# Mutating a minibinder against ribosome-binding factor A

The target was ribosome-binding factor A from unclassified Cyanobacteriota.

Target sequence: MSNSRRVSRVAAQIKREISQIILHEIKDERVLSGMVTVTDVDISGDLQHAKVFVSIYGAKDVKASSMAGIKSVTPEIRNHLAHRMRLRRTPELVFMEDNSLEKTTHVLTLLNHLNLQRQNQLDDCSSVQPYSLD

Starting binder sequence: DREEKVARFFANTREALRQLTEDLRAGRMSVAEFRDIADQKYFYMIRFLRANGASEEDRRRAREIYEEMREVAREAQ

Computed backbone of the complex, before any changes:
């Protein structure tokens, strides 16, 4: 099995396990108040370091508070991860806010505007169940 | 103030919903992903309300928000 496939498989497992830990085990109200979603995990080849990317939905002050909460409970998350995965050594975790959508939004907004006429033509040709909240 | 804390929680939840719905409509998120996040958010709402001794009315508001998210998901299919 190639190292690349092993690294990808471990990254996917870490993503799933951390998502479950945040949902079920973390009691920090800053984390509970936000809408924290794990979007990606980037793990080093030696499996010793993992960057965990999260998206947080909500007001700006709540996003900042939730991120601070996640950082403060990182050791607790790591301890839960160790018990769940039974790795020889649990990677060090660094949580980072995933703002890639915000950075590409200006470009995508412009491109979407240019493509709006094409999408409208496709929508006209497609059968679509309309929203019926009258 | 507990009532103010709960009110701010719901205000943030509505903003989170707006942002989430925008991602779904822009195609940045699949309907399946939206449903998973909606279920997670409902679970978070119940945990937050239980911890803060929320009223029956607050619990009803949480259920209404959850049903709204499910309706958005149905529309997007």
């Amino acid at each position: 099995m190639s190292n690349s496939r092993r690294v990808s498989r471990v990254a996917a497992q870490i993503k799933r396990e951390i998502s479950q830990i945040i949902l079920h085990e973390i009691k920090d109200e800053r984390v509970l108040s936000g809408m924290v979603t794990v979007t990606d995990v980037d793990i080093s080849g030696d499996l010793q370091h993992a960057k965990v990317f999260v998206s947080i939905y909500g007001a700006k002050d709540v996003k900042a508070s939730s991120m601070a909460g996640i950082k403060s409970v990182t050791p607790e998350i790591r301890n839960h991860l160790a018990h769940r995965m039974r790795l020889r050594r649990t990677p060090e975790l660094v949580f980072m806010e995933d703002n890639s959508l915000e950075k590409t939004t200006h470009v995508l907004t412009l491109l979407n505007h240019l493509n709006l006429q094409r999408q409208n033509q496709l929508d006209d040709c497609s059968s679509v169940q309309p929203y019926s909240l009258d | 103030d507990r009532e103010e804390k709960v009110a701010r929680f719901f205000a943030n939840t509505r903003e989170a919903l707006r942002q989430l719905t925008e991602d779904l409509r822009a195609g940045r998120m699949s309907v399946a992903e939206f449903r998973d996040i909606a279920d997670q958010k409902y679970f978070y709402m119940i945990r937050f309300l239980r911890a803060n001794g929320a009223s029956e009315e607050d619990r009803r508001r949480a259920r209404e928000i959850y049903e709204e998210m499910r309706e958005v998901a149905r529309e997007a299919q």

All structures and binding outcomes described here were computed, and none was measured.

## Trial 1: A26F

A26F was predicted to leave the binder about as potent at binding as its parent, the starting design. Binder A26, in helix 1, had no stable target contact. The larger phenylalanine only grazed target L108, although the pose shifted and binder Q19 came against target Y57. The mutation was not kept at this step.

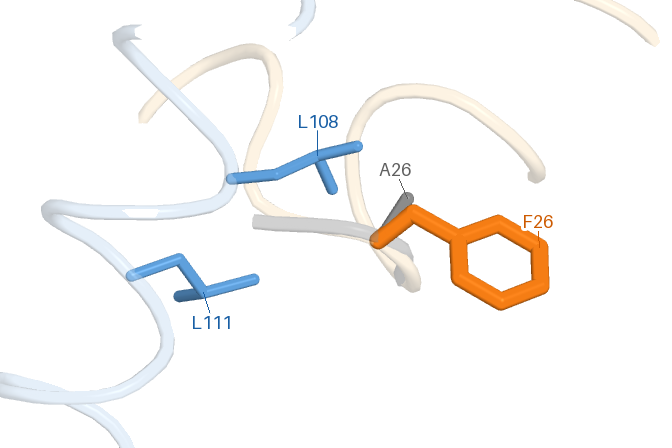
A26F near target L108 and L111, with the old side chain gray, the new one orange and target residues blue. Dashes in these pictures mark polar contacts in a single prediction; the text goes by what most predictions agree on, which may be fewer bonds.

## Trial 2: A26F, Y44N and N52K

Benchmarked against the parent, the A26F/Y44N/N52K variant ranked higher for predicted binding. In binder helix 2, Y44 had rested against target L23 and L32, whereas the smaller asparagine hydrogen-bonded to the backbone of target L32. Farther along that helix, N52K replaced a hydrogen bond to target E29 with a salt bridge. The pose shifted, and binder F48 settled against target L32.

Binder F26 made no lasting contact and had been neutral alone, so the gain probably came from helix 2, though the two mutations there were not separated. This variant became the parent, with all three mutations carried forward.

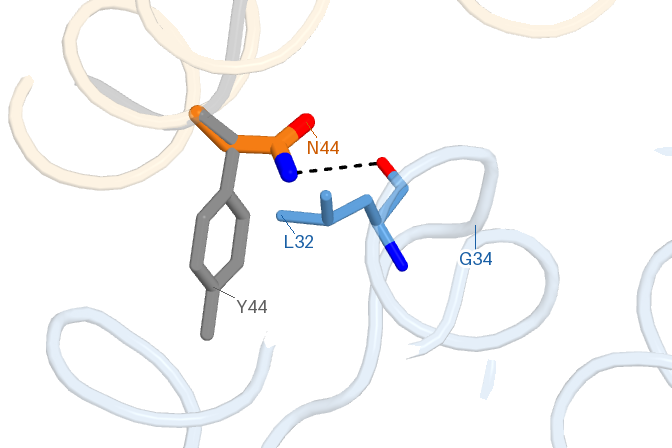
Y44N beside target L32 and G34.

## Trial 3: E64L

Bearing E64L, the binder was predicted to bind with about the same strength. The pose moved, but neither glutamate nor leucine at this helix 3 position engaged the target consistently. The parent was retained.

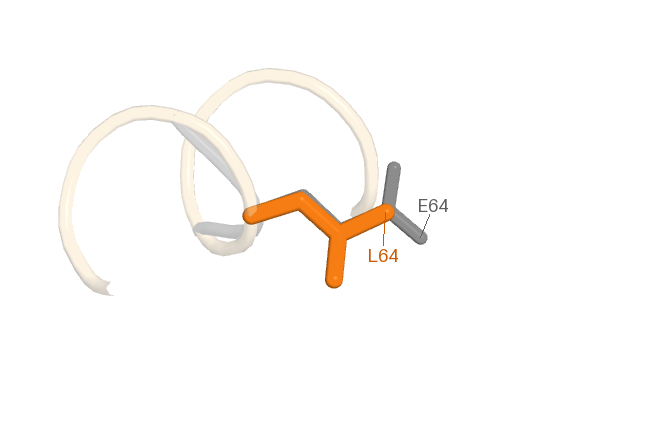
E64L, with no target residue close enough to be drawn.

## Trial 4: E67K

E67K left the modelled binding potency roughly equal to the parent's. The mutation reversed a charge in binder helix 3 and the pose shifted, but neither side chain had a stable partner on the target. It was not kept.

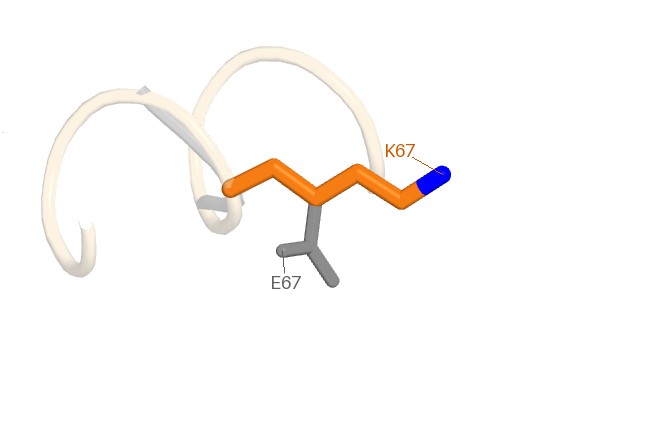
E67K, with no target residue within drawing distance.

## Trial 5: Y42W, R47K and R63K

Compared with the parent, the Y42W/R47K/R63K variant ranked lower for predicted binding. Binder R47, in helix 2, had hydrogen-bonded to the backbone of target L23 and I26 while lying against target H24 and L32. Lysine kept only the bond to L23. As the pose shifted, binder N44 and F48 lost their hold on target L32, and binder K5 lost its salt bridge to target E29.

Arginine's broad guanidinium group can span backbone carbonyls more readily than lysine's amine, which may explain the decline. However, Y42W in helix 2 and R63K in helix 3 could also have contributed, despite lacking stable target contacts. All three were discarded.

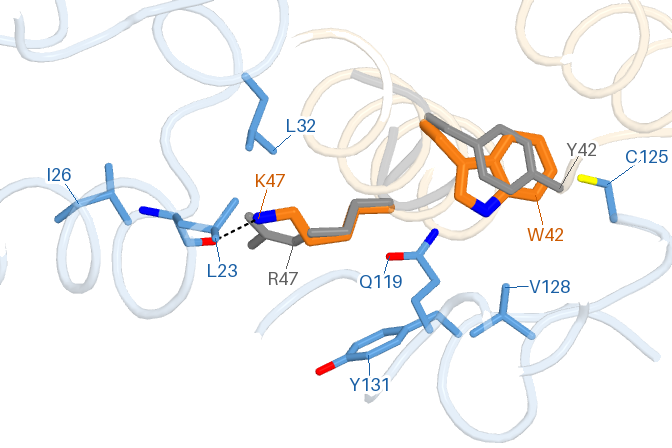
R47K and Y42W, with target residues including L23, I26, L32 and Y131.

## Trial 6: E64Q

With E64Q, the binder was expected to bind about as strongly as the parent. Glutamine removed a negative charge from helix 3 and, like leucine before it, formed no persistent target contact. The parent was unchanged.

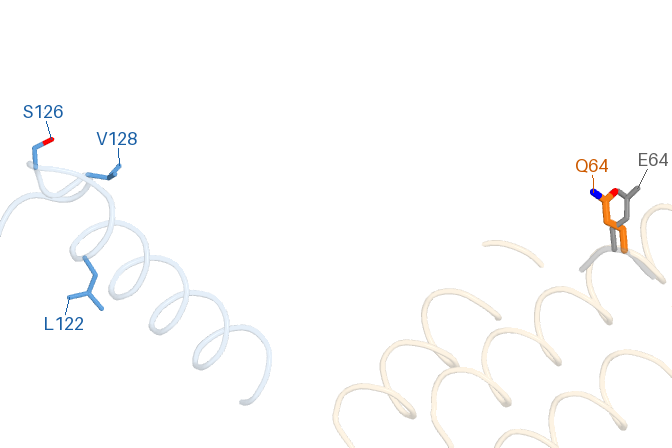
E64Q with target L122, S126 and V128.

## Trial 7: Y42V

Y42V was predicted to render the binder far less potent at binding. Neither residue at this helix 2 position touched the target consistently, so direct contacts did not explain the result. The pose shifted, however: binder I37 met target M35, while binder N44 and F48 both disengaged from target L32.

Valine is smaller than tyrosine, and its β-branch is less suited to a helix, so it may have disturbed the structure that positioned helix 2. Y42 was retained.

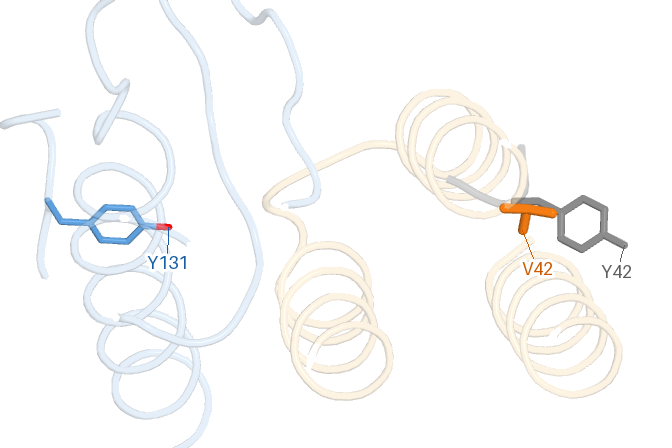
Y42V with target Y131.

## Trial 8: R14H

Set against the parent, the R14H variant ranked about equally for computed binding. The pose moved, but neither the long arginine nor the compact histidine in helix 1 held a target contact. The mutation was not adopted.

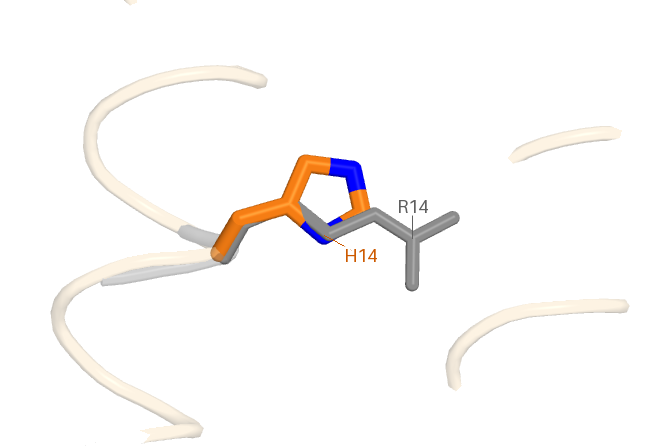
R14H, with no target residue near enough to show.

## Trial 9: F48Y

Carrying F48Y, the binder was predicted to bind more strongly. The pose shifted, yet tyrosine lay against target L32 and S33 just as phenylalanine had. Its hydroxyl may have suited the partly polar surroundings of this helix 2 position while the ring preserved the packing, but no new hydrogen bond accounted for the gain. The variant became the parent, adding F48Y to A26F, Y44N and N52K.

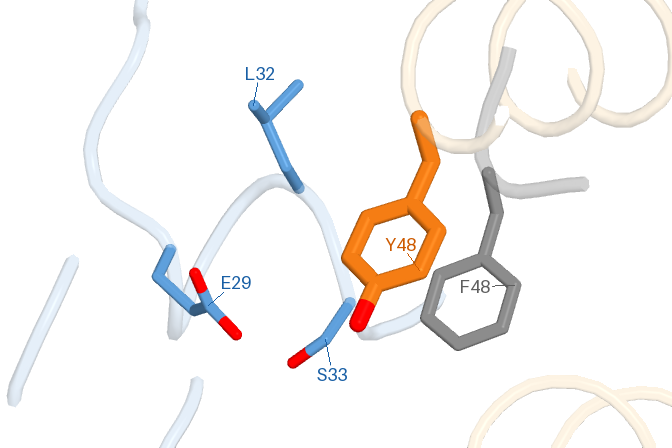
F48Y beside target E29, L32 and S33.

## Trial 10: L20M

L20M was predicted to make the binder less potent at binding than the new parent. Binder L20, in helix 1, had fitted against both target M35 and Y57, whereas methionine touched only Y57. Both side chains are hydrophobic, so leucine's compact, branched shape probably mattered. L20 was retained.

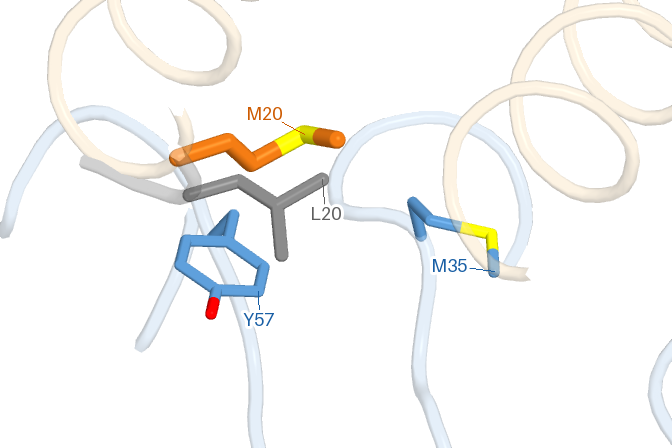
L20M beside target M35 and Y57.

## Trial 11: L20W

Benchmarked against the parent, the L20W variant ranked far lower for predicted binding. Tryptophan still reached target M35 and Y57, but the pose shifted and its helix 1 neighbours suffered. Binder A16 lost its packing with target M35, binder Q19 its packing with target G58, and binder D23 its hydrogen bond to target Y57.

New packing between binder K52 and target E29 did not compensate. The bulky indole probably wedged helix 1 out of position, and the mutation was discarded.

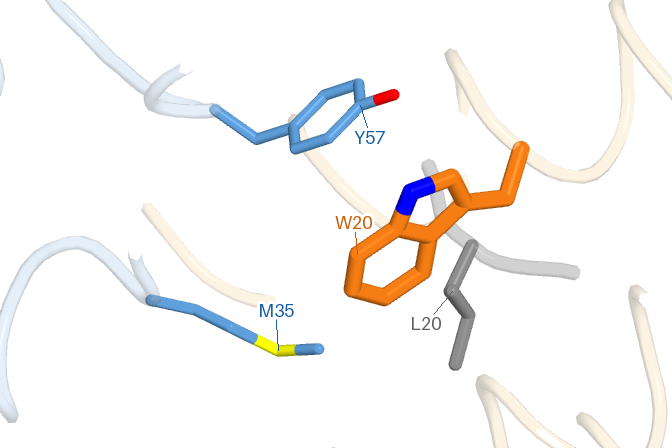
L20W beside target M35 and Y57.

## Trial 12: N12Y, L20F and R25M

Bearing N12Y, L20F and R25M, all in helix 1, the binder was predicted to bind far less strongly. In the parent, N12 hydrogen-bonded to the backbone of target A59 and touched target V62, L20 lay against target M35 and Y57, and R25 had no stable contact.

The variant could not be placed reliably on the target, so its contacts were unknown. Crowding by the new aromatic rings was plausible, but no single mutation could be blamed. None was kept.

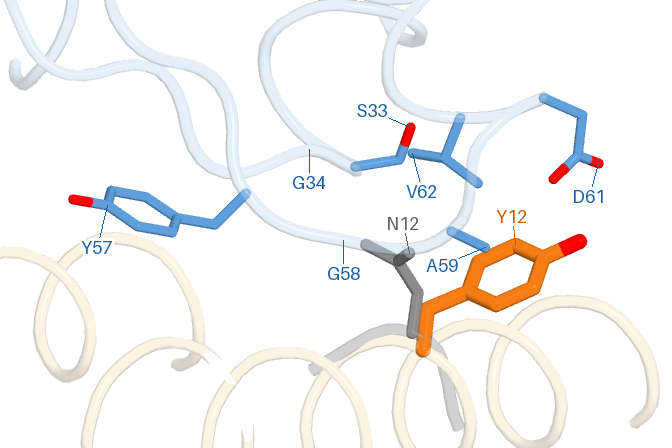
N12Y overlaid on the parent's pose, with target residues including S33, A59 and V62.

## Trial 13: N12R, E15I and N44V

Together, N12R, E15I and N44V rendered the binder far less potent in modelled binding. In helix 1, binder R12 still touched target V62 but lacked the hydrogen bond to the backbone of target A59, while binder I15 met target G58 as glutamate had. In helix 2, binder V44 packed against target L32 in place of bonding to its backbone.

Binder R47 and Y48 also lost their packing with target L32, and binder R28 with target L101, although binder D23 gained packing with target Y57 and binder Y48 with target E29. The short asparagine amides may have satisfied backbone groups that their replacements could not, but neither was tested alone. The parent was retained.

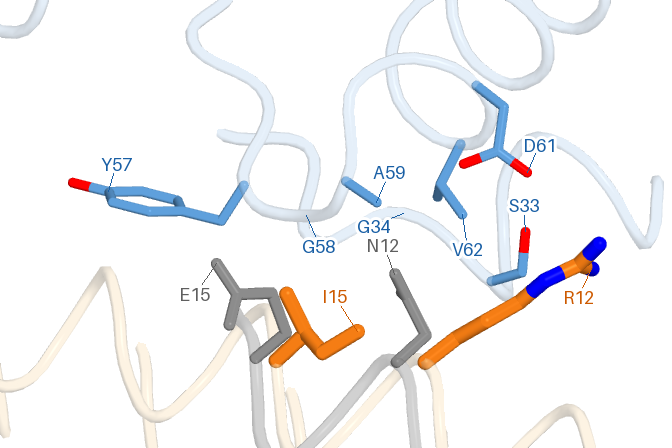
N12R and E15I, with target residues including G58, A59 and V62.

## Trial 14: L17A, D23L and R28L

Relative to the parent, the L17A/D23L/R28L variant ranked about equally for predicted binding. In helix 1, L17A removed a contact with target M35, and D23L exchanged a hydrogen bond to target Y57 for packing against target Y57 and L101. In the following loop, binder R28 had touched target L101 and T105 and hydrogen-bonded to the latter, whereas leucine met target T104.

Binder E22 and F26 gained contact with target T105, and F26 also reached target L108. Meanwhile, binder A16 parted from target M35 and binder Q19 from target Y57. Gains and losses may have cancelled, and the mutations were not kept.

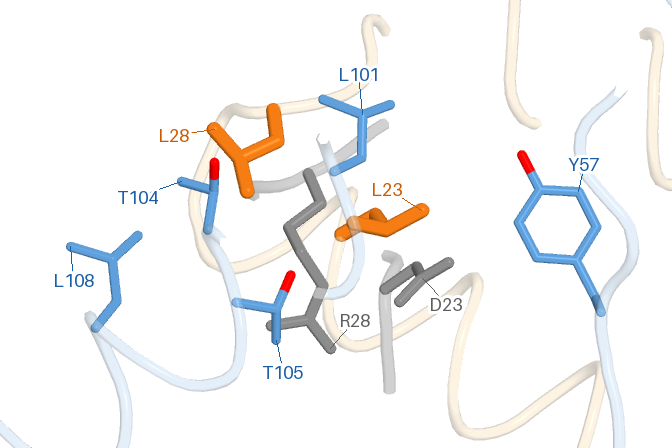
R28L and D23L with target Y57, L101, T104, T105 and L108.

## Trial 15: R28L

With R28L alone, the binder's predicted binding strength was essentially unchanged. Leucine gave up the hydrogen bond to target T105 and the contact with target L101, lying instead against target T104, T105 and L108. Binder F26 gained contact with target T105, while binder R47 lost contact with target L32. Nonpolar packing apparently served this loop about as well as arginine's mixed contacts. The parent kept R28.

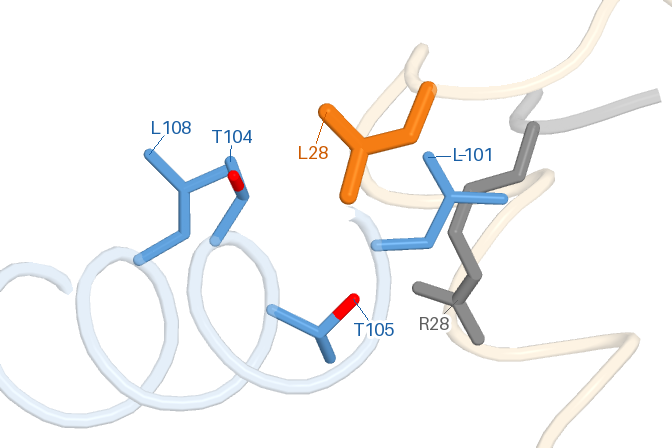
R28L with target L101, T104, T105 and L108.

## Trial 16: Y48H

Y48H was predicted to render the binder far less potent at binding. Histidine kept the contact with target S33 but lost target L32, which both phenylalanine and tyrosine had reached. Binder A16, Q19 and R28 also lost packing with target M35, Y57 and L101, respectively.

Binder N12 gained a hydrogen bond to the backbone of target S33, and binder I37 met target M35, but these did not make up the difference. The smaller, more polar imidazole was probably a poor partner for target L32. Y48 was retained.

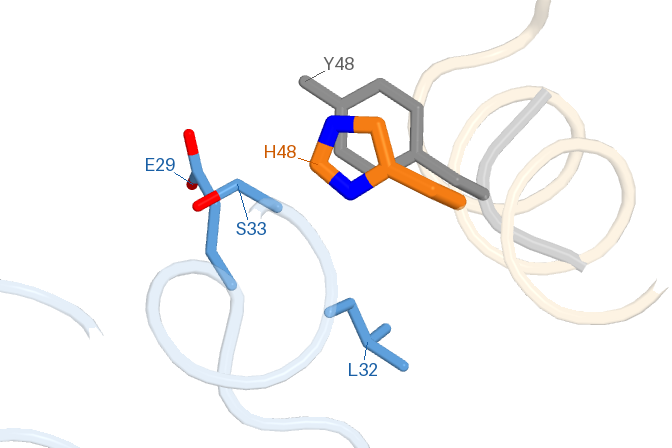
Y48H beside target E29, L32 and S33.

## Trial 17: F26M

Compared with the parent, the F26M variant ranked about equally for computed binding. Neither side chain held a stable target contact, consistent with the earlier tolerance of this helix 1 position. The parent kept F26.

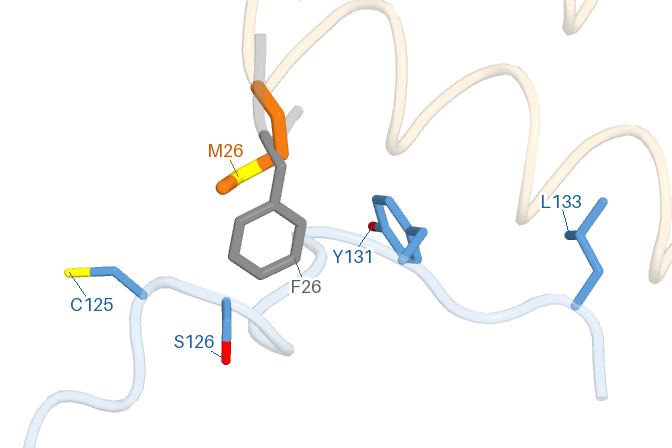
F26M with target C125, S126, Y131 and L133.

## Trial 18: M29Y, Y48K and K52Q

Bearing M29Y, Y48K and K52Q, the binder was expected to bind far less strongly. In the parent, loop residue M29 only brushed target Y57, Y48 covered target L32 and S33, and K52 formed a salt bridge with target E29.

No dependable pose emerged for the variant. Removing both the aromatic ring at binder position 48 and the charge at position 52 plausibly undermined helix 2's grip, although the three mutations were not separated. They were discarded.

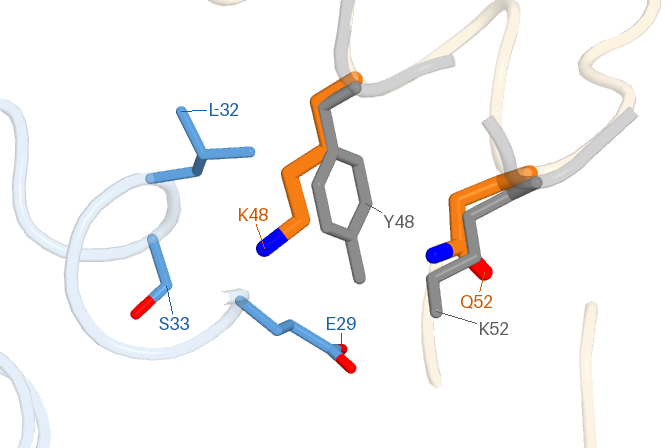
Y48K and K52Q with target E29, L32 and S33.

## The design with A26F, Y44N, F48Y and N52K

The best design overall arose in trial 9 and carried A26F, Y44N, F48Y and N52K. It ranked far above the starting design for predicted binding, and its interface was modelled with confidence.

Final binder sequence: DREEKVARFFANTREALRQLTEDLRFGRMSVAEFRDIADQKYFNMIRYLRAKGASEEDRRRAREIYEEMREVAREAQ

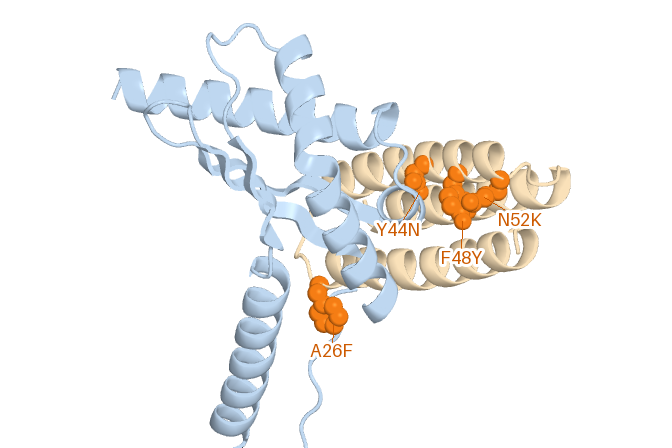
The whole final complex, with the target pale blue, the binder pale orange and the side chains that differ from the start as orange spheres.

## What the target wants from a binder

Along binder helix 1, the predictions favored compact hydrophobic side chains against target M35, supplied by A16, L17 and L20. Leucine at position 20, which also reached target Y57, outperformed both methionine and tryptophan. Polar binder residues flanked this patch, with N12 and Q19 bonding to the backbone of target A59 and G58, respectively, and D23 to target Y57.

Along binder helix 2, the favored design combined backbone hydrogen bonds with aromatic packing. N44 bonded to target L32, R47 spanned target L23 and I26, and the positive K52 paired with target E29. At binder position 48, against target L32 and S33, tyrosine was preferred to phenylalanine and greatly preferred to histidine. The evidence for binder N12, N44, R47 and K52 was less direct, because they were changed only in combinations.

The predictions argued against a bulky ring at binder position 20, a smaller polar residue at 48, and valine in place of Y42, even though that tyrosine had no stable target contact. The single mutations tried at binder positions 14, 26, 28, 64 and 67 were tolerated but offered no predicted gain.